How can a small helical protein grip a surface that mixes oily side chains with exposed backbone and charged groups? The binder has to cover the oily parts without stranding polar atoms that give up their water. Here that surface belongs to an HNH endonuclease signature motif containing protein from Enterobacter.

Target sequence: MEYFKQTQYENYEVSNYGTVRNTKNGKVLEGGISKSSGYRKVSLSVGNKGSKKTVTHEVHRLVAETFLGQHKGLVVDHIDDNPLNNEVSNLRWITQSENILKAKRK

Starting minibinder: DDEDDEAAYRFAELLMSLVEIAMERYRETGDARDYYRALRLLETIIRILEERPPNPRVNELHLRLAKLAAEFDEVKKRFKKQQ

The two are predicted to dock like this:
Amino acid sequence: MEYFKQTQYENYEVSNYGTVRNTKNGKVLEGGISKSSGYRKVSLSVGNKGSKKTVTHEVHRLVAETFLGQHKGLVVDHIDDNPLNNEVSNLRWITQSENILKAKRK
Amino acid sequence: DDEDDEAAYRFAELLMSLVEIAMERYRETGDARDYYRALRLLETIIRILEERPPNPRVNELHLRLAKLAAEFDEVKKRFKKQQ
């Protein structure tokens, strides 16, 4: 069951499944996959009319920040190791040490 | 205020337990009334949590809600096959 929560970006919501939509027009942002990281990213238009700029944001971070809070110095982990599975239940904030340890166990 | 917030969170936790019961009853009976009860309860929990700012308490509740929502998707697949 999909539900949306307001992000830190005024005109954008994100769902528990990682769907990003614009709240003014209801359009879903598909974004793209970063070739270097393999993470899904979206481009957001931020700011006031006449001074708007584009911000690129990783979807998994946006989901975690919106539903689980922001944790400076931590990284967001995909529990199932699928970098495109951005469901909130598949995400957790971990330390860099924990992330390195997880990578070694694979 | 904090007391009103905590009462809402405890109510959401109660509703989560009721969702689990309704889904289990639906798995046992196939009764559409148990399906719609689980759906209505989930919608209520979402409304309680959707406007709350992040904090450790709310974040845990969102994780539990996300698990229930995923479990409900399996129940929904069965319900749609019966239609």

All structures here are computed, so read every effect on binding as a prediction rather than a measurement.

The binder's second and third helices lie against the target's M1 and Y3, while the third also reaches F67 and L68. Each variant is built on and compared with the template, the best design so far.

## Position 73

The binder's D73, in helix 3, hydrogen-bonds to the target's Y17 and M1 backbone. Would D73N make predicted binding worse or better?

Worse, and the variant has no reliable pose. Aspartate's charge may matter beside the target's amino terminus.

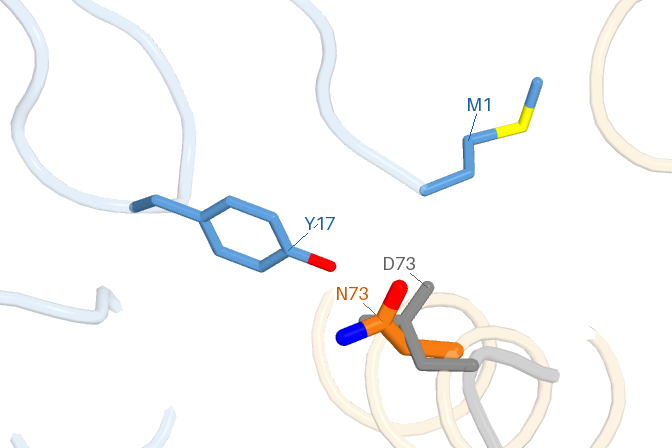
D73N near the target's M1 and Y17, with the old side chain gray, the new one orange and target residues blue. Here and below, any dashes link polar atoms that lie close in one sampled model; the text goes by what most predictions agree on, which may be fewer bonds.

## Position 50

In helix 2, the binder's E50 only grazes the target's K5. Can E50V be regarded as beneficial in the model?

Yes, greatly, and this variant becomes the template. Valine packs on the target's Y3, and its backbone hydrogen-bonds to K5. A compact nonpolar group probably lets the helix settle against this strand.

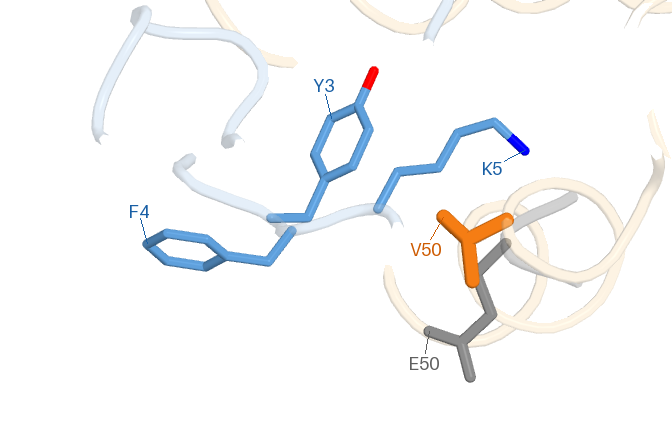
E50V with the target's Y3, F4 and K5.

## Positions 52 and 58

The binder's loop residue R52 bonds through its backbone to the target's K5, while V58 in helix 3 makes no lasting contact. Is R52Q/V58I predicted to be favourable?

It is neutral, so the template stays. Glutamine keeps the bond, which needs no particular side chain, and isoleucine finds no steady partner.

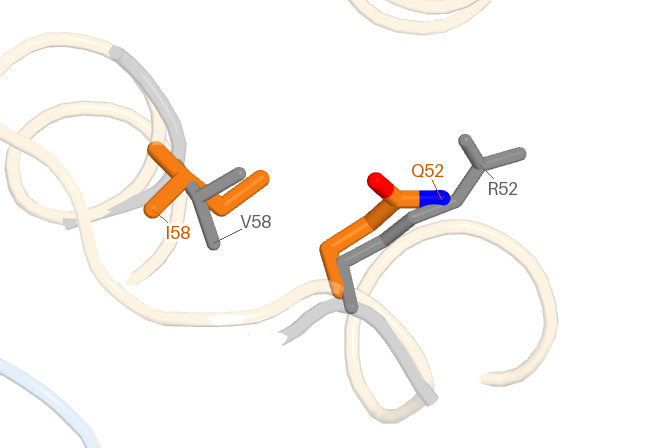
R52Q/V58I, with no target residue near enough to draw.

## Positions 39 and 66

The binder's L39 (helix 2) rests on the target's M1, and A66 (helix 3) on V88. Is L39E/A66G harmful or helpful to the modelled complex?

Neither, and it is set aside. Glutamate still meets M1, while glycine only brushes V88 and S89. New contacts elsewhere, including the binder's K67 against the target's S89, may compensate.

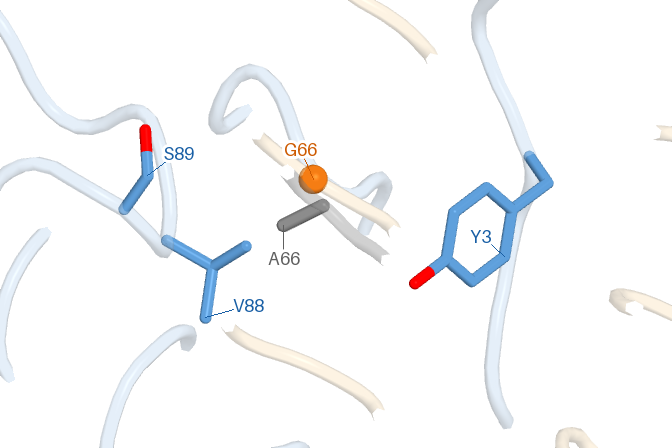
A66G with the target's Y3, V88 and S89.

## Methionine at 65

The binder's L65, in helix 3, lies against the target's Y3. Does L65M help or harm predicted binding?

It harms it. Methionine still touches Y3, but despite gains elsewhere, the binder's I46 loses the target's M1 and A66 loses V88. A flexible, unbranched chain may fit less snugly.

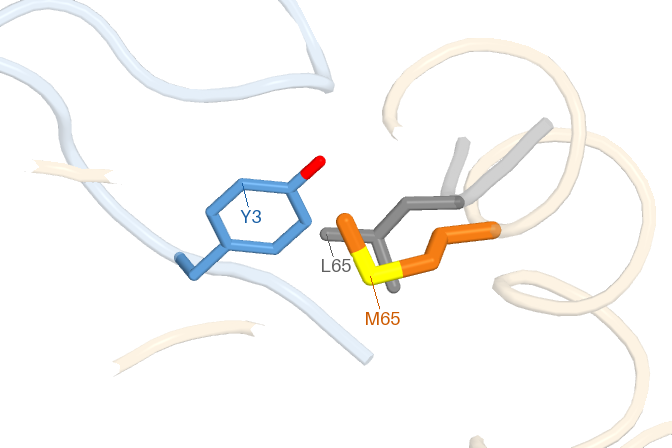
L65M beside the target's Y3.

## Arginine at 65

Would L65R, replacing that same leucine on the target's Y3, make modelled binding worse or better?

Much worse, with no dependable pose. A long, charged side chain is probably hard to accommodate in this nonpolar contact.

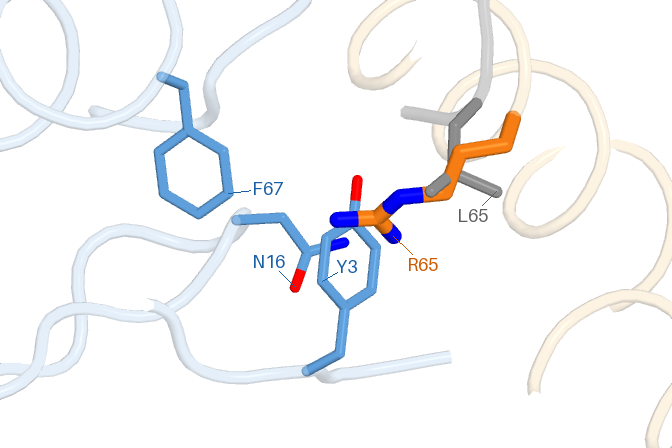
L65R laid onto the template's pose, with the target's Y3, N16 and F67.

## Positions 49 and 50

In helix 2, the binder's L49 skims the target's K5, while V50 packs on Y3 and bonds to K5. Can L49D/V50Q be expected to benefit binding?

No, it is highly detrimental in the model. Aspartate forms a salt bridge with K5, and glutamine bonds to the target's F4 backbone. However, position 50 leaves Y3, and the binder's R52 loses its bond to K5. The new polar contacts apparently cannot repay these losses, though neither mutation can be blamed alone.

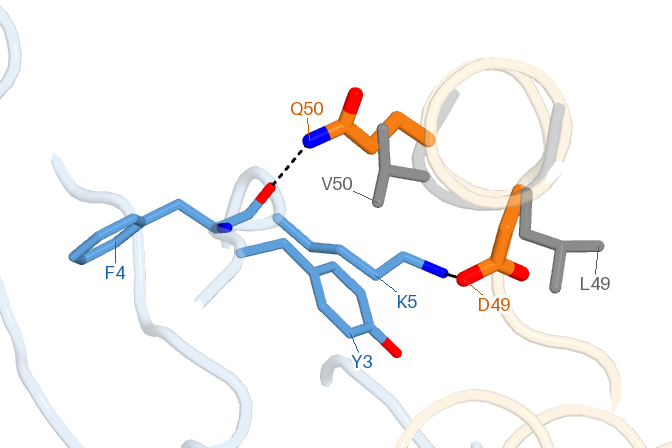
L49D/V50Q with the target's Y3, F4 and K5.

## Positions 54 and 65

The binder's loop residue P54 lightly touches the target's T66 and G69, and L65 covers Y3. Is P54K/L65E a favourable change for predicted binding?

No, it is strongly unfavourable and yields no trustworthy pose. Charge at 65 is a plausible cause, as with arginine, but losing the rigid proline could also contribute.

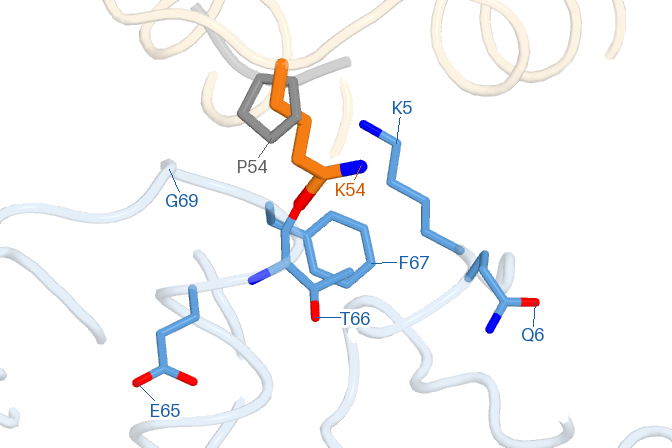
P54K with the target's K5, Q6, E65, T66, F67 and G69.

## Aspartate at 50

The binder's V50 contacts the target's Y3 and K5. Is V50D harmful or helpful to the computed complex?

Very harmful. Aspartate gains a salt bridge to K5 but gives up Y3, and the backbone bonds from binder positions 50 and 52 disappear. Together with the glutamate and glutamine results, this suggests that nonpolar packing matters more here than pairing charges.

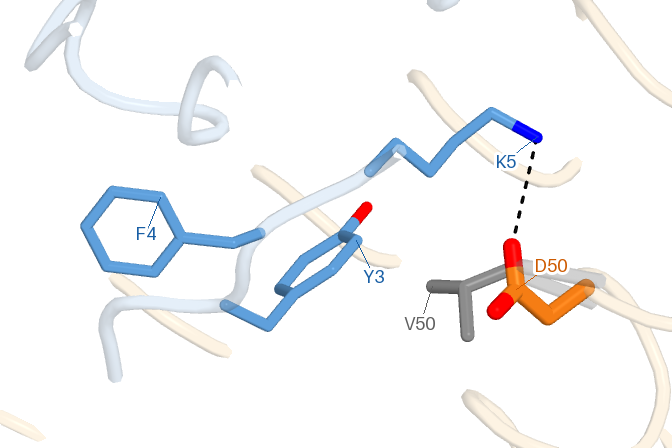
V50D with the target's Y3, F4 and K5.

## Isoleucine at 65

Does L65I, another substitute for the binder's leucine on the target's Y3, help or harm binding in the model?

Neither, really, and leucine stays. Isoleucine keeps the Y3 contact, suggesting that either branched hydrocarbon will serve. The binder's A66 loses V88 here too, so that loss alone cannot explain methionine's result.

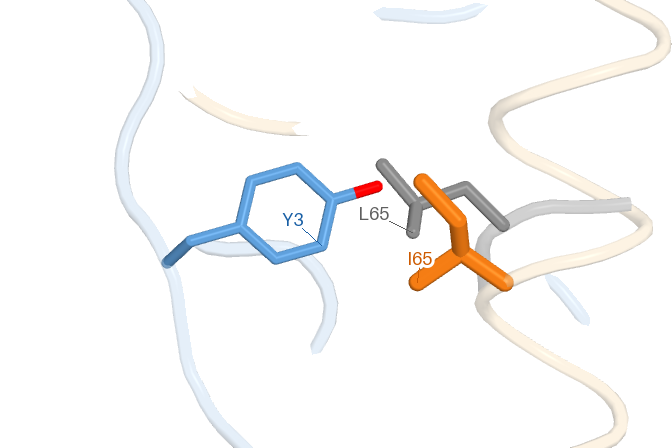
L65I beside the target's Y3.

## Position 62

The binder's H62, in helix 3, leans on the target's K5 and F67. Would H62N make predicted binding worse or better?

Far better, and it joins E50V in the template. Asparagine hydrogen-bonds to the F67 backbone, and the binder's A66 gains a backbone bond to the target's Y3. The smaller amide probably satisfies an exposed backbone group while letting the helix sit closer.

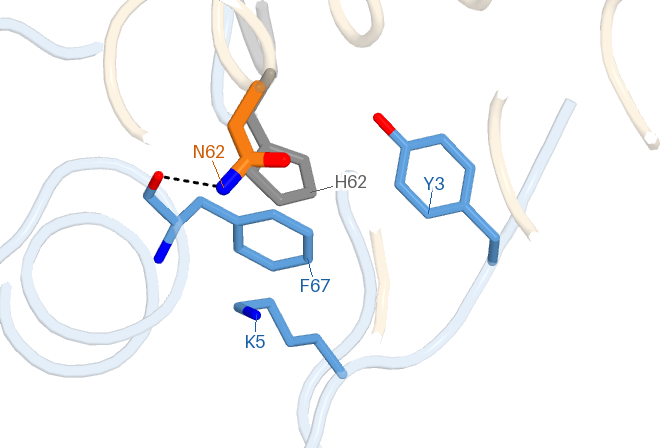
H62N with the target's Y3, K5 and F67.

## Positions 59 and 70

In helix 3, the binder's N59 packs on the target's L68 and bonds to its backbone, while A70 grazes E87 and S89. Can N59Q/A70V be regarded as beneficial in the model?

Yes, and both mutations enter the template. Glutamine keeps the L68 contacts and extends to G69, while valine only brushes Y17, E87 and S89. The binder's L63 shifts from L68 to V88. Broader coverage may explain the gain, but the credit cannot be divided between the mutations.

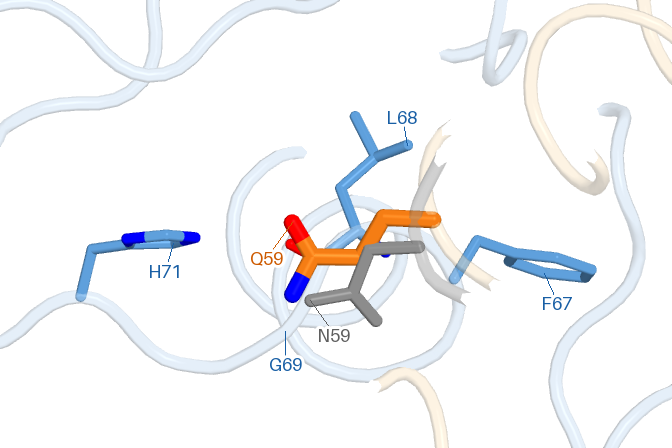
N59Q with the target's F67, L68, G69 and H71.

## Position 66

The binder's A66 now bonds through its backbone to the target's Y3 and packs on V88. Is A66L predicted to be favourable?

No, it is severely unfavourable. Leucine touches Y3, F67 and V88, but the hydrogen bonds from binder positions 52, 62 and 66 vanish. Its bulk probably wedges the partners apart, which fits the earlier tolerance of glycine.

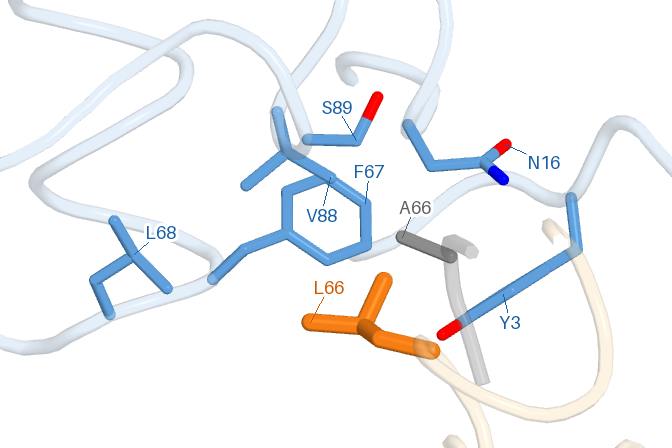
A66L with the target's Y3, N16, F67, L68, V88 and S89.

## Position 69

The binder's A69, in helix 3, packs on the target's M1, and their backbones share a hydrogen bond. Is A69V harmful or helpful to the modelled complex?

Roughly neutral, so alanine remains. Valine adds packing on Y3, but the bonds from binder positions 59, 66 and 69 are lost. The gain and losses may cancel.

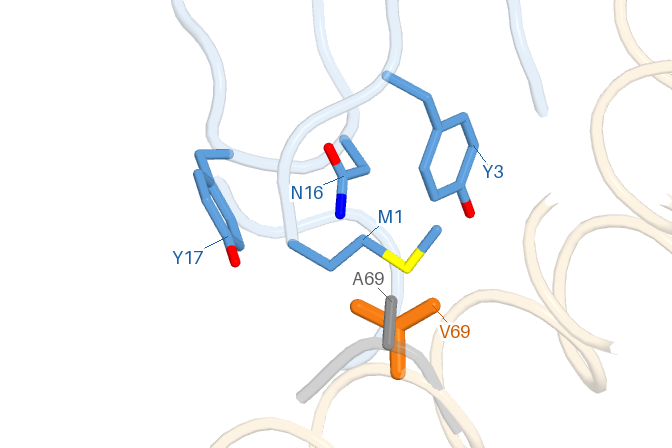
A69V with the target's M1, Y3, N16 and Y17.

## Position 39

The binder's L39 still rests on the target's M1. Does L39K help or harm predicted binding?

Neither, and the template is unchanged. Lysine scarcely reaches M1. Since a variant with glutamate here is also neutral, this contact seems peripheral.

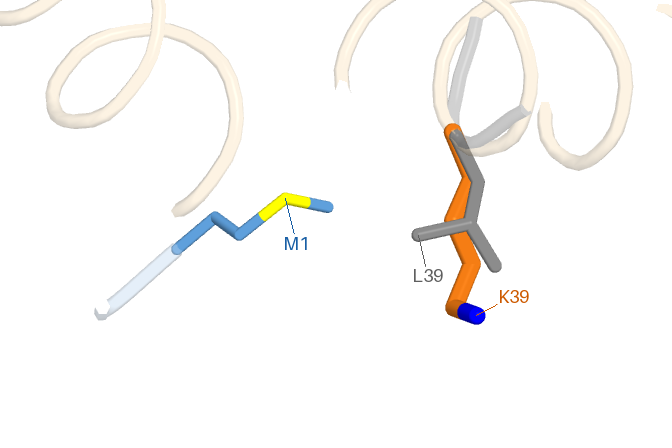
L39K near the target's M1.

## Positions 6 and 72

The binder's E6, in helix 1, has no steady target partner, while F72, in helix 3, lies on the target's M1. Would E6R/F72Y make modelled binding worse or better?

Neither, so it is not kept. Arginine makes no lasting contact, and although the binder's E43 leaves M1, tyrosine's ring appears to do the same job as phenylalanine's.

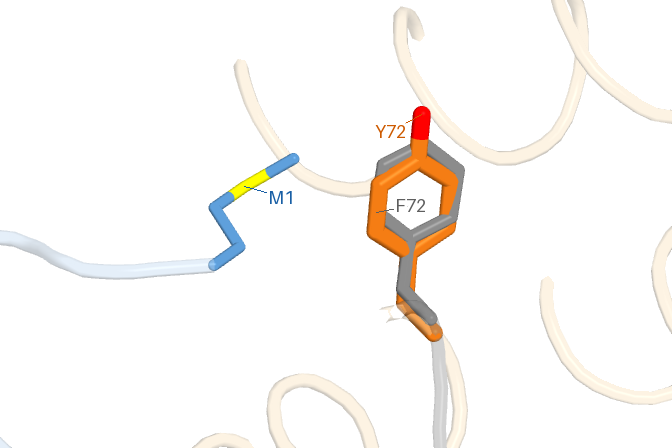
F72Y beside the target's M1.

## Position 67

The binder's K67, in helix 3, just reaches the target's S89. Can K67R be expected to benefit binding?

No, it is inconsequential in the model, and lysine stays. Arginine keeps the same charge and the same faint contact.

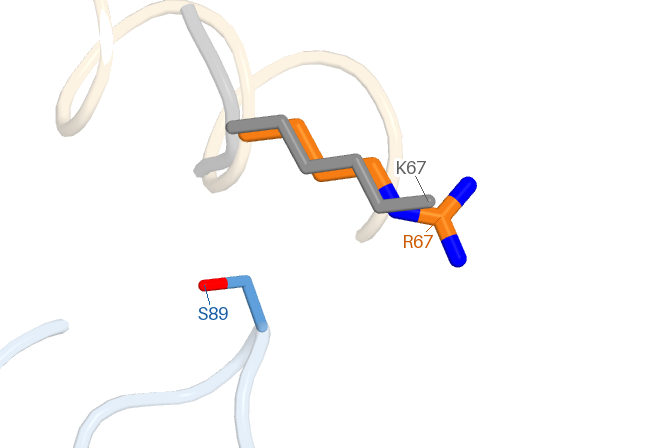
K67R near the target's S89.

## What this target wants

The best design carries E50V/N59Q/H62N/A70V. It is predicted to bind far better than the start, with a confidently modelled interface.

Final sequence: DDEDDEAAYRFAELLMSLVEIAMERYRETGDARDYYRALRLLETIIRILVERPPNPRVQELNLRLAKLAVEFDEVKKRFKKQQ

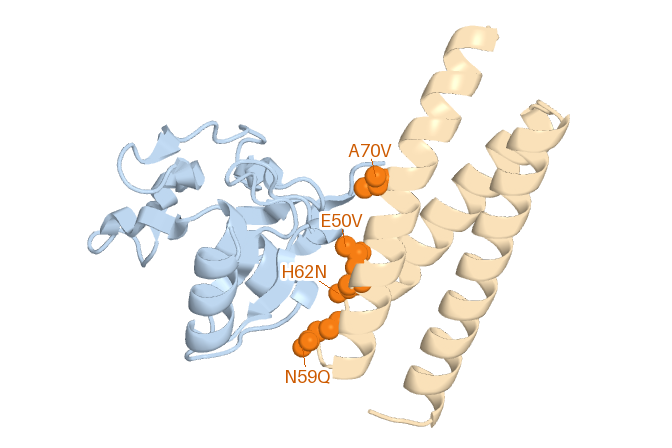
The final complex, with the target pale blue, the binder pale orange and side chains that differ from the start as orange spheres.

The predictions favor nonpolar cover for the target's M1 and Y3. Binder residues including L42, I46, A69 and F72 surround M1, while I46 and a branched hydrocarbon at 65 meet Y3. Valine suits position 50, beside Y3 and K5, and L63 and a small residue at 66 fit against V88.

Around that packing, the models favor hydrogen bonds to the target's backbone: glutamine at binder position 59 for L68, asparagine at 62 for F67, and aspartate at 73 for M1, with a further bond to Y17. The binder's own backbone engages K5 from positions 50 and 52.

The predictions argue against charge at binder positions 50 and 65, bulk at 66, and neutralizing D73. A new salt bridge or a larger contact is a poor trade when it displaces the packing and backbone bonds already in place.